# Design review: a minibinder for a Geminicoccaceae cell wall hydrolase

The target is a cell wall hydrolase from a Geminicoccaceae bacterium.

Target sequence: MSWKVLAMAVTIGSSLIWTPADAQDVDAESRRMFALNLYHEARSEGREGMIAIGWVVLNRVADGKYPDSITGVITQKRGSRCEWGWWCDGKSDAPTEEGKWEEAQEIAGEMLGSQPPADPTGGALWFHETFRDRPGWMGSDVARTATLGRHHFYGRN

Starting binder: MEEFYKSLSKEDQERVKEAAKKGSEAFSILSPEAQKRIKYLTKGNIEAMARFFRELNKYVKELE

Co-folded model of the target and the binder:
């Protein structure tokens, strides 16, 4: 009975042995949140889309008007709404598409590891699906910086 | 942070000035050498690298 395990698991583990990265790598909770965000926001977009969404998170950490941590960015709320819908949609966050989850974890590990792929978004902080119109709040101080897959990406101008 | 900024090439200084003027930009805009220095200073943690760039941008904005 046991899922136990993991449940508790916890990883638990984490406490027992520092990851080799206590001085170098992103902590385990942040890595898990990053991977979940890739899965829920981009699992249908493939590798490039996951890399793009991951870079939006990291670019927000670098931006002074957003939280300064991966978990802070991903769990950020604006009023009663979450910035990332999967976080507050009331559904289980547990991935159900095992292959896509494995892909998300692999890409998260690559992005948070020693040789992250280059940012294909041009430093973007925002994105929306290509079939939607540009949001009205995006004035002249917001510039489109890339279109990747089914999303347009935007940064400050 | 002043010492780090002043030690950058003129090209990297201009890149940081542009990023600070916009409010943010990926730290990947810096030269490979500057990125390596940031990576060394932050012990290879990309989240810490992002925070470092955030502070560098903040520093450069305050110079205005």
């Amino acid at each position: 009975m046991s899922w136990k395990v993991l449940a508790m698991a916890v990883t638990i583990g984490s406490s027992l042995i520092w990851t080799p990265a206590d001085a170098q790598d992103v902590d385990a909770e942040s890595r898990r949140m990053f991977a979940l965000n890739l899965y829920h926001e981009a699992r249908s977009e493939g590798r490039e889309g996951m890399i793009a969404i991951g870079w939006v998170v990291l670019n927000r950490v670098a931006d002074g008007k957003y939280p300064d941590s991966i978990t802070g960015v991903i769990t950020q709320k604006r009023g009663s709404r979450c910035e990332w819908g999967w976080w507050c949609d009331g559904k289980s966050d547990a991935p159900t598409e095992e292959g896509k989850w494995e892909e998300a974890q692999e890409i998260a590990g690559e992005m948070l590891g020693s040789q992250p792929p280059a940012d294909p978004t041009g430093g973007a902080l925002w994105f929306h699906e290509t079939f939607r119109d540009r949001p009205g709040w995006m004035g002249s101080d917001v510039a489109r910086t890339a279109t990747l897959g089914r999303h347009h990406f935007y940064g400050r101008n | 942070m002043e010492e780090f900024y002043k030690s950058l090439s003129k090209e990297d200084q201009e890149r940081v000035k542009e990023a600070a003027k916009k409010g943010s930009e990926a730290f990947s805009i810096l030269s490979p050498e500057a990125q390596k220095r940031i990576k060394y200073l932050t012990k290879g943690n990309i989240e810490a690298m992002a925070r470092f760039f955030r502070e560098l941008n903040k520093y450069v904005k305050e110079l205005e």

All structures and outcomes here are computed by a structural model, so they are plausible but untested by experiment.

## Trial 1: E47→M

Binder E47, in helix 4, rests against target I70 and hydrogen-bonds to its backbone, close to the like charge of target D27. With E47→M, the design ranks far worse than the start, which remains the template for further mutations. The model finds no reliable placement for it. Methionine removes the charge repulsion, but its side chain cannot replace the hydrogen bond, which probably matters more.

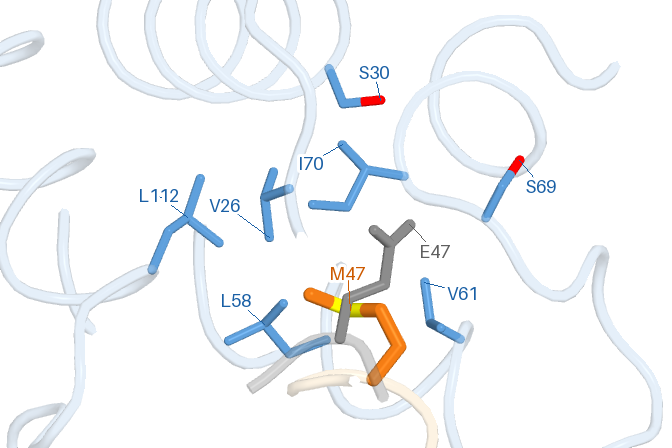
E47→M near target V26, L58 and I70, with the old side chain gray, the new one orange and target residues blue. Throughout, dashed lines are the polar contacts of just the one model drawn; a bond that most other predictions lack is treated as absent in the text.

## Trial 2: E25→Y and S28→D

Both mutations fall in a binder loop, where E25 grazes target G122 and S28 has no consistent partner. The pair is predicted to strengthen binding greatly, and this design becomes the template.

Y25 now lies against target W55, while D28 only brushes target A118 and D119. Binder R54 gives up a hydrogen bond to the backbone of target P67. Aromatic packing on the tryptophan is a plausible source of the gain, although neither mutation is tested alone.

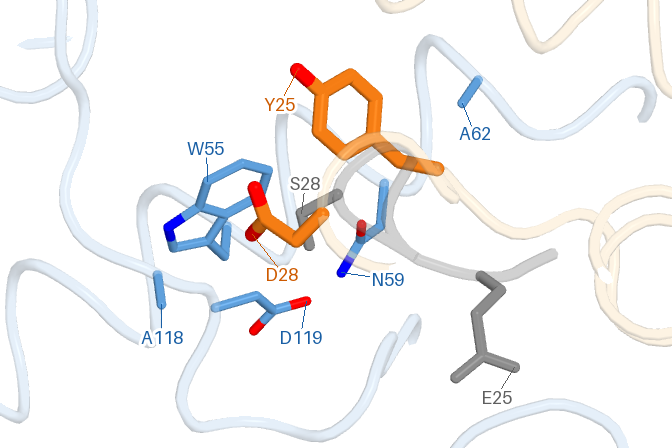
E25→Y and S28→D near target W55, A118 and D119, with the old binder overlaid on the new pose.

## Trial 3: K43→P

Proline replaces binder K43, which touches target Q24 from the loop before helix 4. The result is a much poorer predicted binder than the template. P43 meets target P20 and A23, and binder I46 gains contact with target W55, so the contacts offer no clear explanation. Proline may restrict a backbone shape that the loop needs.

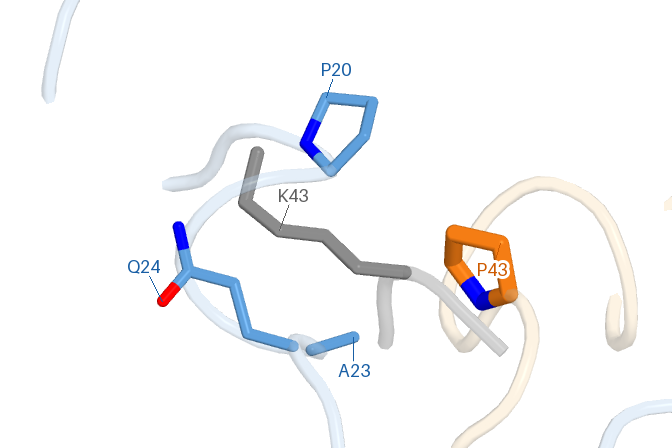
K43→P with target P20, A23 and Q24.

## Trial 4: R54→L

From helix 4, binder R54 hydrogen-bonds to the target backbone at V61, D63 and Y66 and lies against target A62, G64 and D68. Leucine here ranks far worse, and the model cannot settle on a complex. Arginine can donate hydrogen bonds to the carbonyls exposed where a target helix ends, a role that a hydrocarbon side chain is unlikely to make up for.

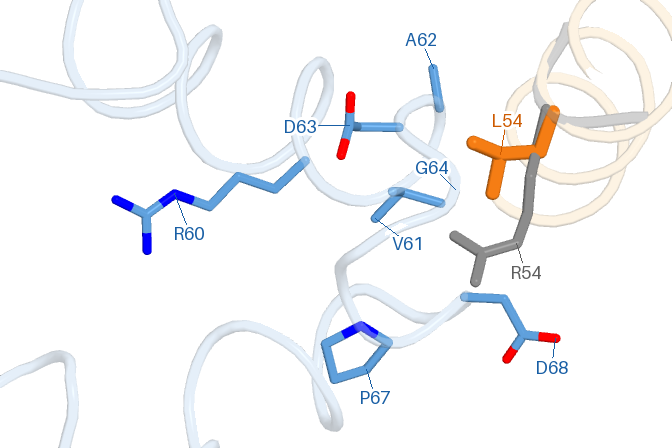
R54→L overlaid on the template's pose, near target V61, D63 and D68.

## Trial 5: G23→Y and R54→W

Binder G23, in a loop, lightly touches target A62 and D63. It becomes tyrosine, while the backbone-binding R54 becomes tryptophan. Together they are predicted to weaken binding sharply, and no dependable pose emerges. Losing arginine's hydrogen bonds could be enough, as trial 4 suggests, so the effect of Y23 is unknown.

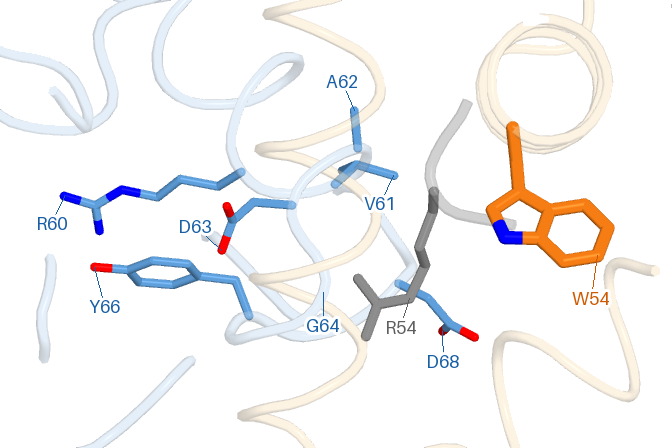
R54→W overlaid on the template's pose, near target V61, D63 and Y66.

## Trial 6: N45→H

Just before helix 4, binder N45 hydrogen-bonds to the backbone of target D25 and touches target V26. N45→H ranks better and joins Y25 and D28 in the template.

H45 sits against target Q24 and D25 without that hydrogen bond. Elsewhere, binder M1 and T42 close around target W18, the backbone of binder L41 hydrogen-bonds to it, and binder E47 is no longer near target D27. The benefit may therefore be indirect, with histidine favoring an arrangement of the target loop that brings W18 onto the binder.

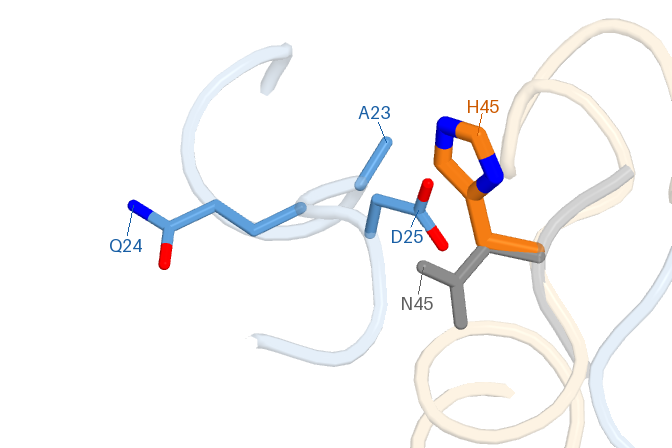
N45→H near target A23, Q24 and D25, with the old binder overlaid on the new pose.

## Trial 7: R51→H

Binder R51, in helix 4, lies against target W18 and hydrogen-bonds to the backbone of target D68. Histidine in its place makes a far poorer predicted binder.

H51 keeps the D68 bond, but the binder shifts. Its Y25 gains contact with target A62, while its positions 1, 41, 42 and 51 all lose W18. Histidine is probably too short to bridge both target loops.

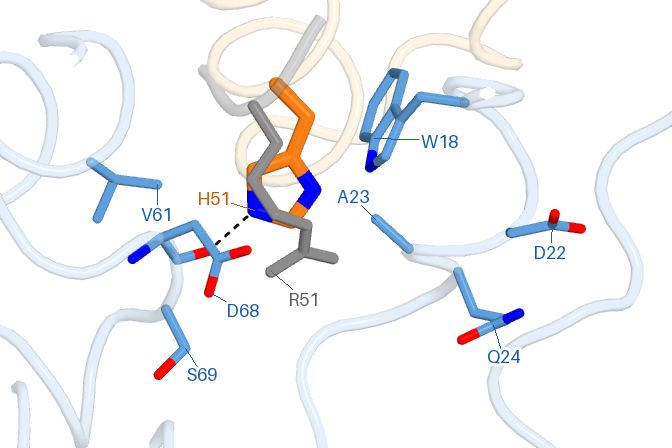
R51→H with target W18, D68 and S69.

## Trial 8: Y40→I and R54→V

Binder Y40, in helix 3, has no regular target contact, whereas R54 in this template bonds to the backbone of target V61, G64 and Y66. With isoleucine and valine in their places, the design ranks far worse and cannot be placed with confidence. Valine's lack of reach and side-chain donors is a likely cause, though I40 could also disturb the binder's fold.

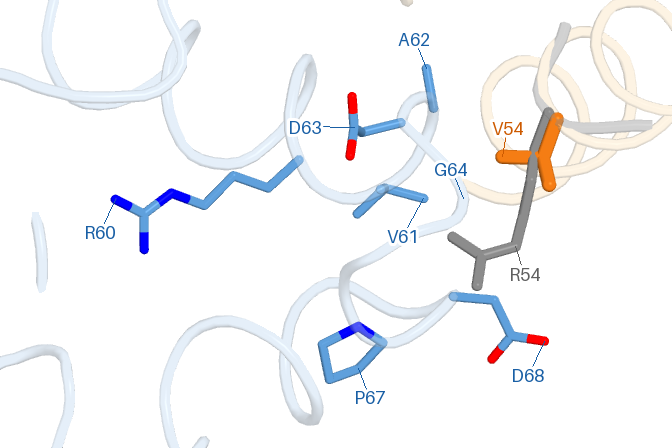
R54→V overlaid on the template's pose, near target V61, G64 and D68.

## Trial 9: D28→F and H45→G

Two binder loop residues change: D28, which skims target A118 and D119, and H45, which contacts target Q24 and D25. Predicted binding weakens greatly.

F28 settles against target W55 and A118, but G45 scarcely reaches D25. The pose moves, and binder M1, L41 and T42 lose target W18. Glycine may loosen the loop that supports those contacts, or phenylalanine may pull the binder out of position.

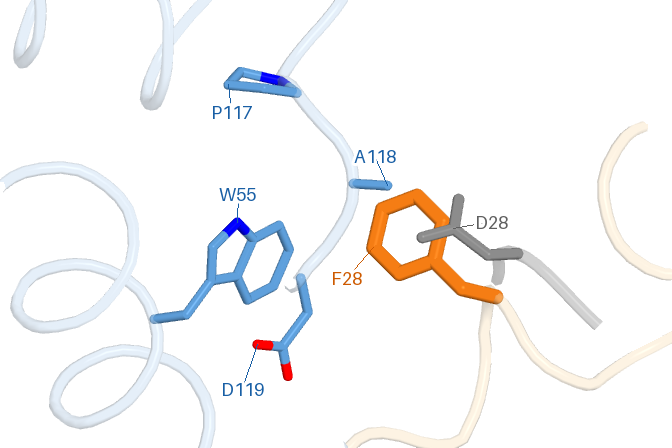
D28→F with target W55, A118 and D119.

## Trial 10: R54→E

This mutation reverses the charge of binder R54, the partner of the target backbone at V61, G64 and Y66. The variant ranks far worse than the template, with no trustworthy pose. Glutamate cannot donate the same hydrogen bonds and is probably repelled by the carbonyls and by target D63 and D68.

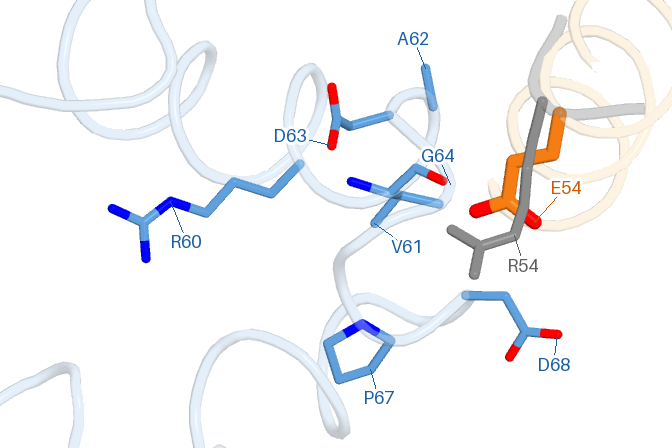
R54→E overlaid on the template's pose, near target V61, D63, G64 and D68.

## Trial 11: H45→N and R51→K

Binder H45, beside target Q24 and D25, returns to asparagine, and R51, which spans target W18 and D68, becomes lysine. This is a poorer predicted binder.

N45 regains its bond to the D25 backbone, while K51 touches D68 without a hydrogen bond. Binder M1, L41 and T42 lose W18. New contacts from binder Y25, K39 and K43 to target A62, W18 and Q24, respectively, apparently do not compensate. Undoing trial 6 could explain the decline by itself, so the cost of lysine is uncertain.

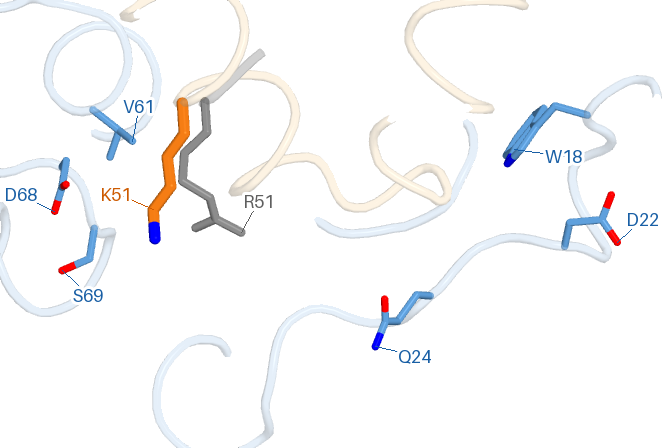
R51→K with target W18, Q24 and D68.

## Trial 12: R51→I and R54→K

Both binder arginines change: R51, which contacts target W18 and D68, and R54, which bonds to target V61, G64 and Y66. The combination is predicted to weaken binding severely, and the model gives no convincing complex. Isoleucine has no side-chain donor, and lysine keeps the charge but lacks arginine's broad, flat array of donors. Either loss could be responsible.

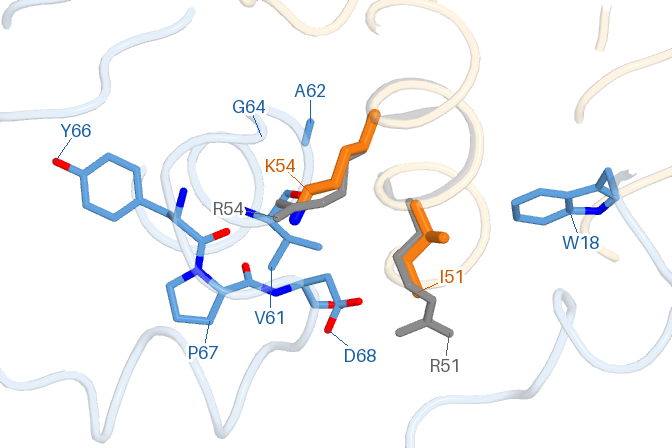
R51→I and R54→K overlaid on the template's pose, near target W18, V61, Y66 and D68.

## Trial 13: K22→E and E62→H

Binder K22, in helix 2, makes glancing contact with target D63, R156 and N157, while binder E62, in helix 4, has no lasting contact. Changing them to glutamate and histidine gives a design that ranks worse.

E22 still grazes D63 and R156, and H62 finds no partner. These small contact changes do not explain the result, though repulsion between E22 and target D63 is possible.

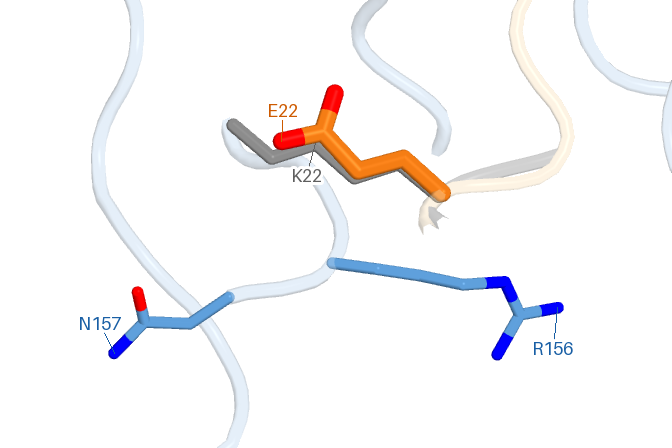
K22→E with target R156 and N157.

## Trial 14: K43→Y and F52→Y

Tyrosines replace binder loop residue K43, now against target A23, and F52, which meets target W18 from helix 4. The design is a much poorer predicted binder.

In a shifted pose, Y43 contacts target W18 and P20, while Y52 has no stable contact. Binder M1 and T42 lose W18, and binder H45 loses target Q24. Y43 may compete for the tryptophan, or the hydroxyl of Y52 may suit its nonpolar surroundings poorly.

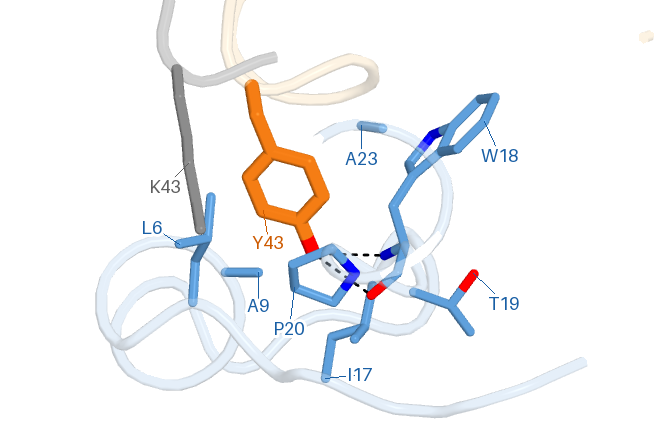
K43→Y with target W18, P20 and A23.

## Trial 15: A50→W

Binder A50 sets its methyl group against target V61 and A62 from helix 4. Tryptophan at this position ranks far worse, leaving the binder without a well-defined placement. The two helices probably approach too closely to admit an indole ring.

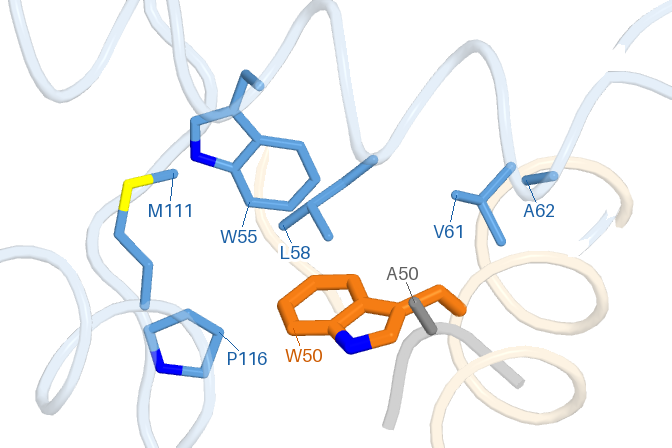
A50→W with target W55, L58, V61 and A62.

## Trial 16: R51→A

Alanine replaces binder R51, the link between target W18 and the D68 backbone. The mutation is predicted to weaken binding greatly, and no reliable pose is found. Because alanine suits helices and is unlikely to clash, the result points to the loss of arginine's own interactions.

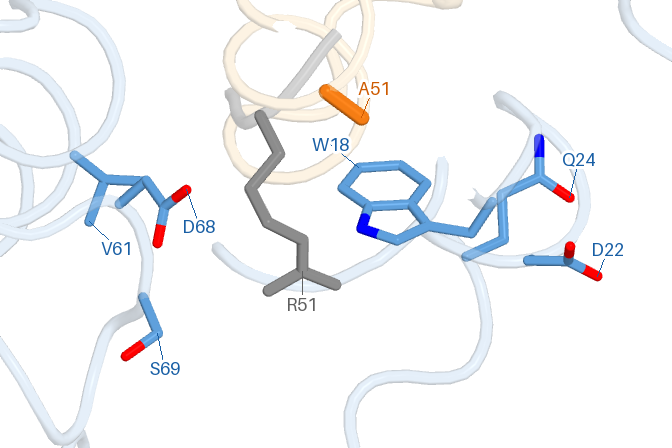
R51→A with target W18, D68 and S69.

## The final design

The best design is the template from trial 6. It carries E25→Y, S28→D and N45→H, ranks far better than the start, and has a confidently predicted interface.

Final binder: MEEFYKSLSKEDQERVKEAAKKGSYAFDILSPEAQKRIKYLTKGHIEAMARFFRELNKYVKELE

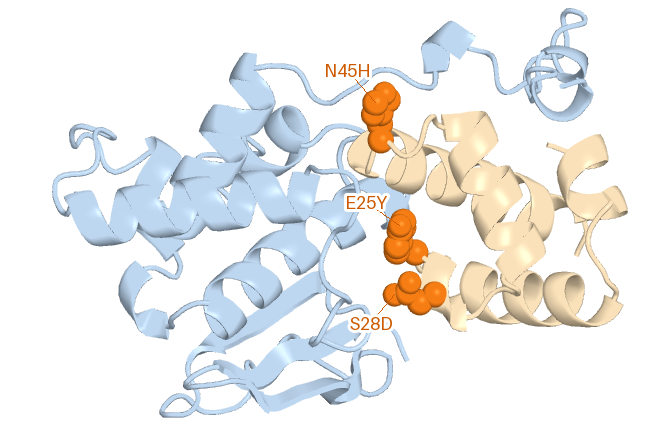
The whole final complex, with the target pale blue, the binder pale orange and side chains that differ from the start as orange spheres.

## What this target wants from a binder

The predictions favor a helix 4 that hydrogen-bonds to the target's backbone: glutamate at binder position 47 for target I70, arginine at 51 for target D68, and arginine at 54 for target V61, G64 and Y66. Among them, a small residue at 50 fits against target V61 and A62. Binder I46 adds nonpolar contact with target L58 and L112, though it is never varied.

The better-ranked designs also engage target tryptophans. Binder Y25, introduced together with D28, covers W55. With histidine at binder position 45, W18 is held by binder M1, L41, T42, R51 and F52.

The predictions argue against replacing the arginines at 51 and 54, and against methionine at 47, bulk at 50 or proline at 43. They also discourage trading the W18 cluster for new contacts, since every variant that does so ranks worse.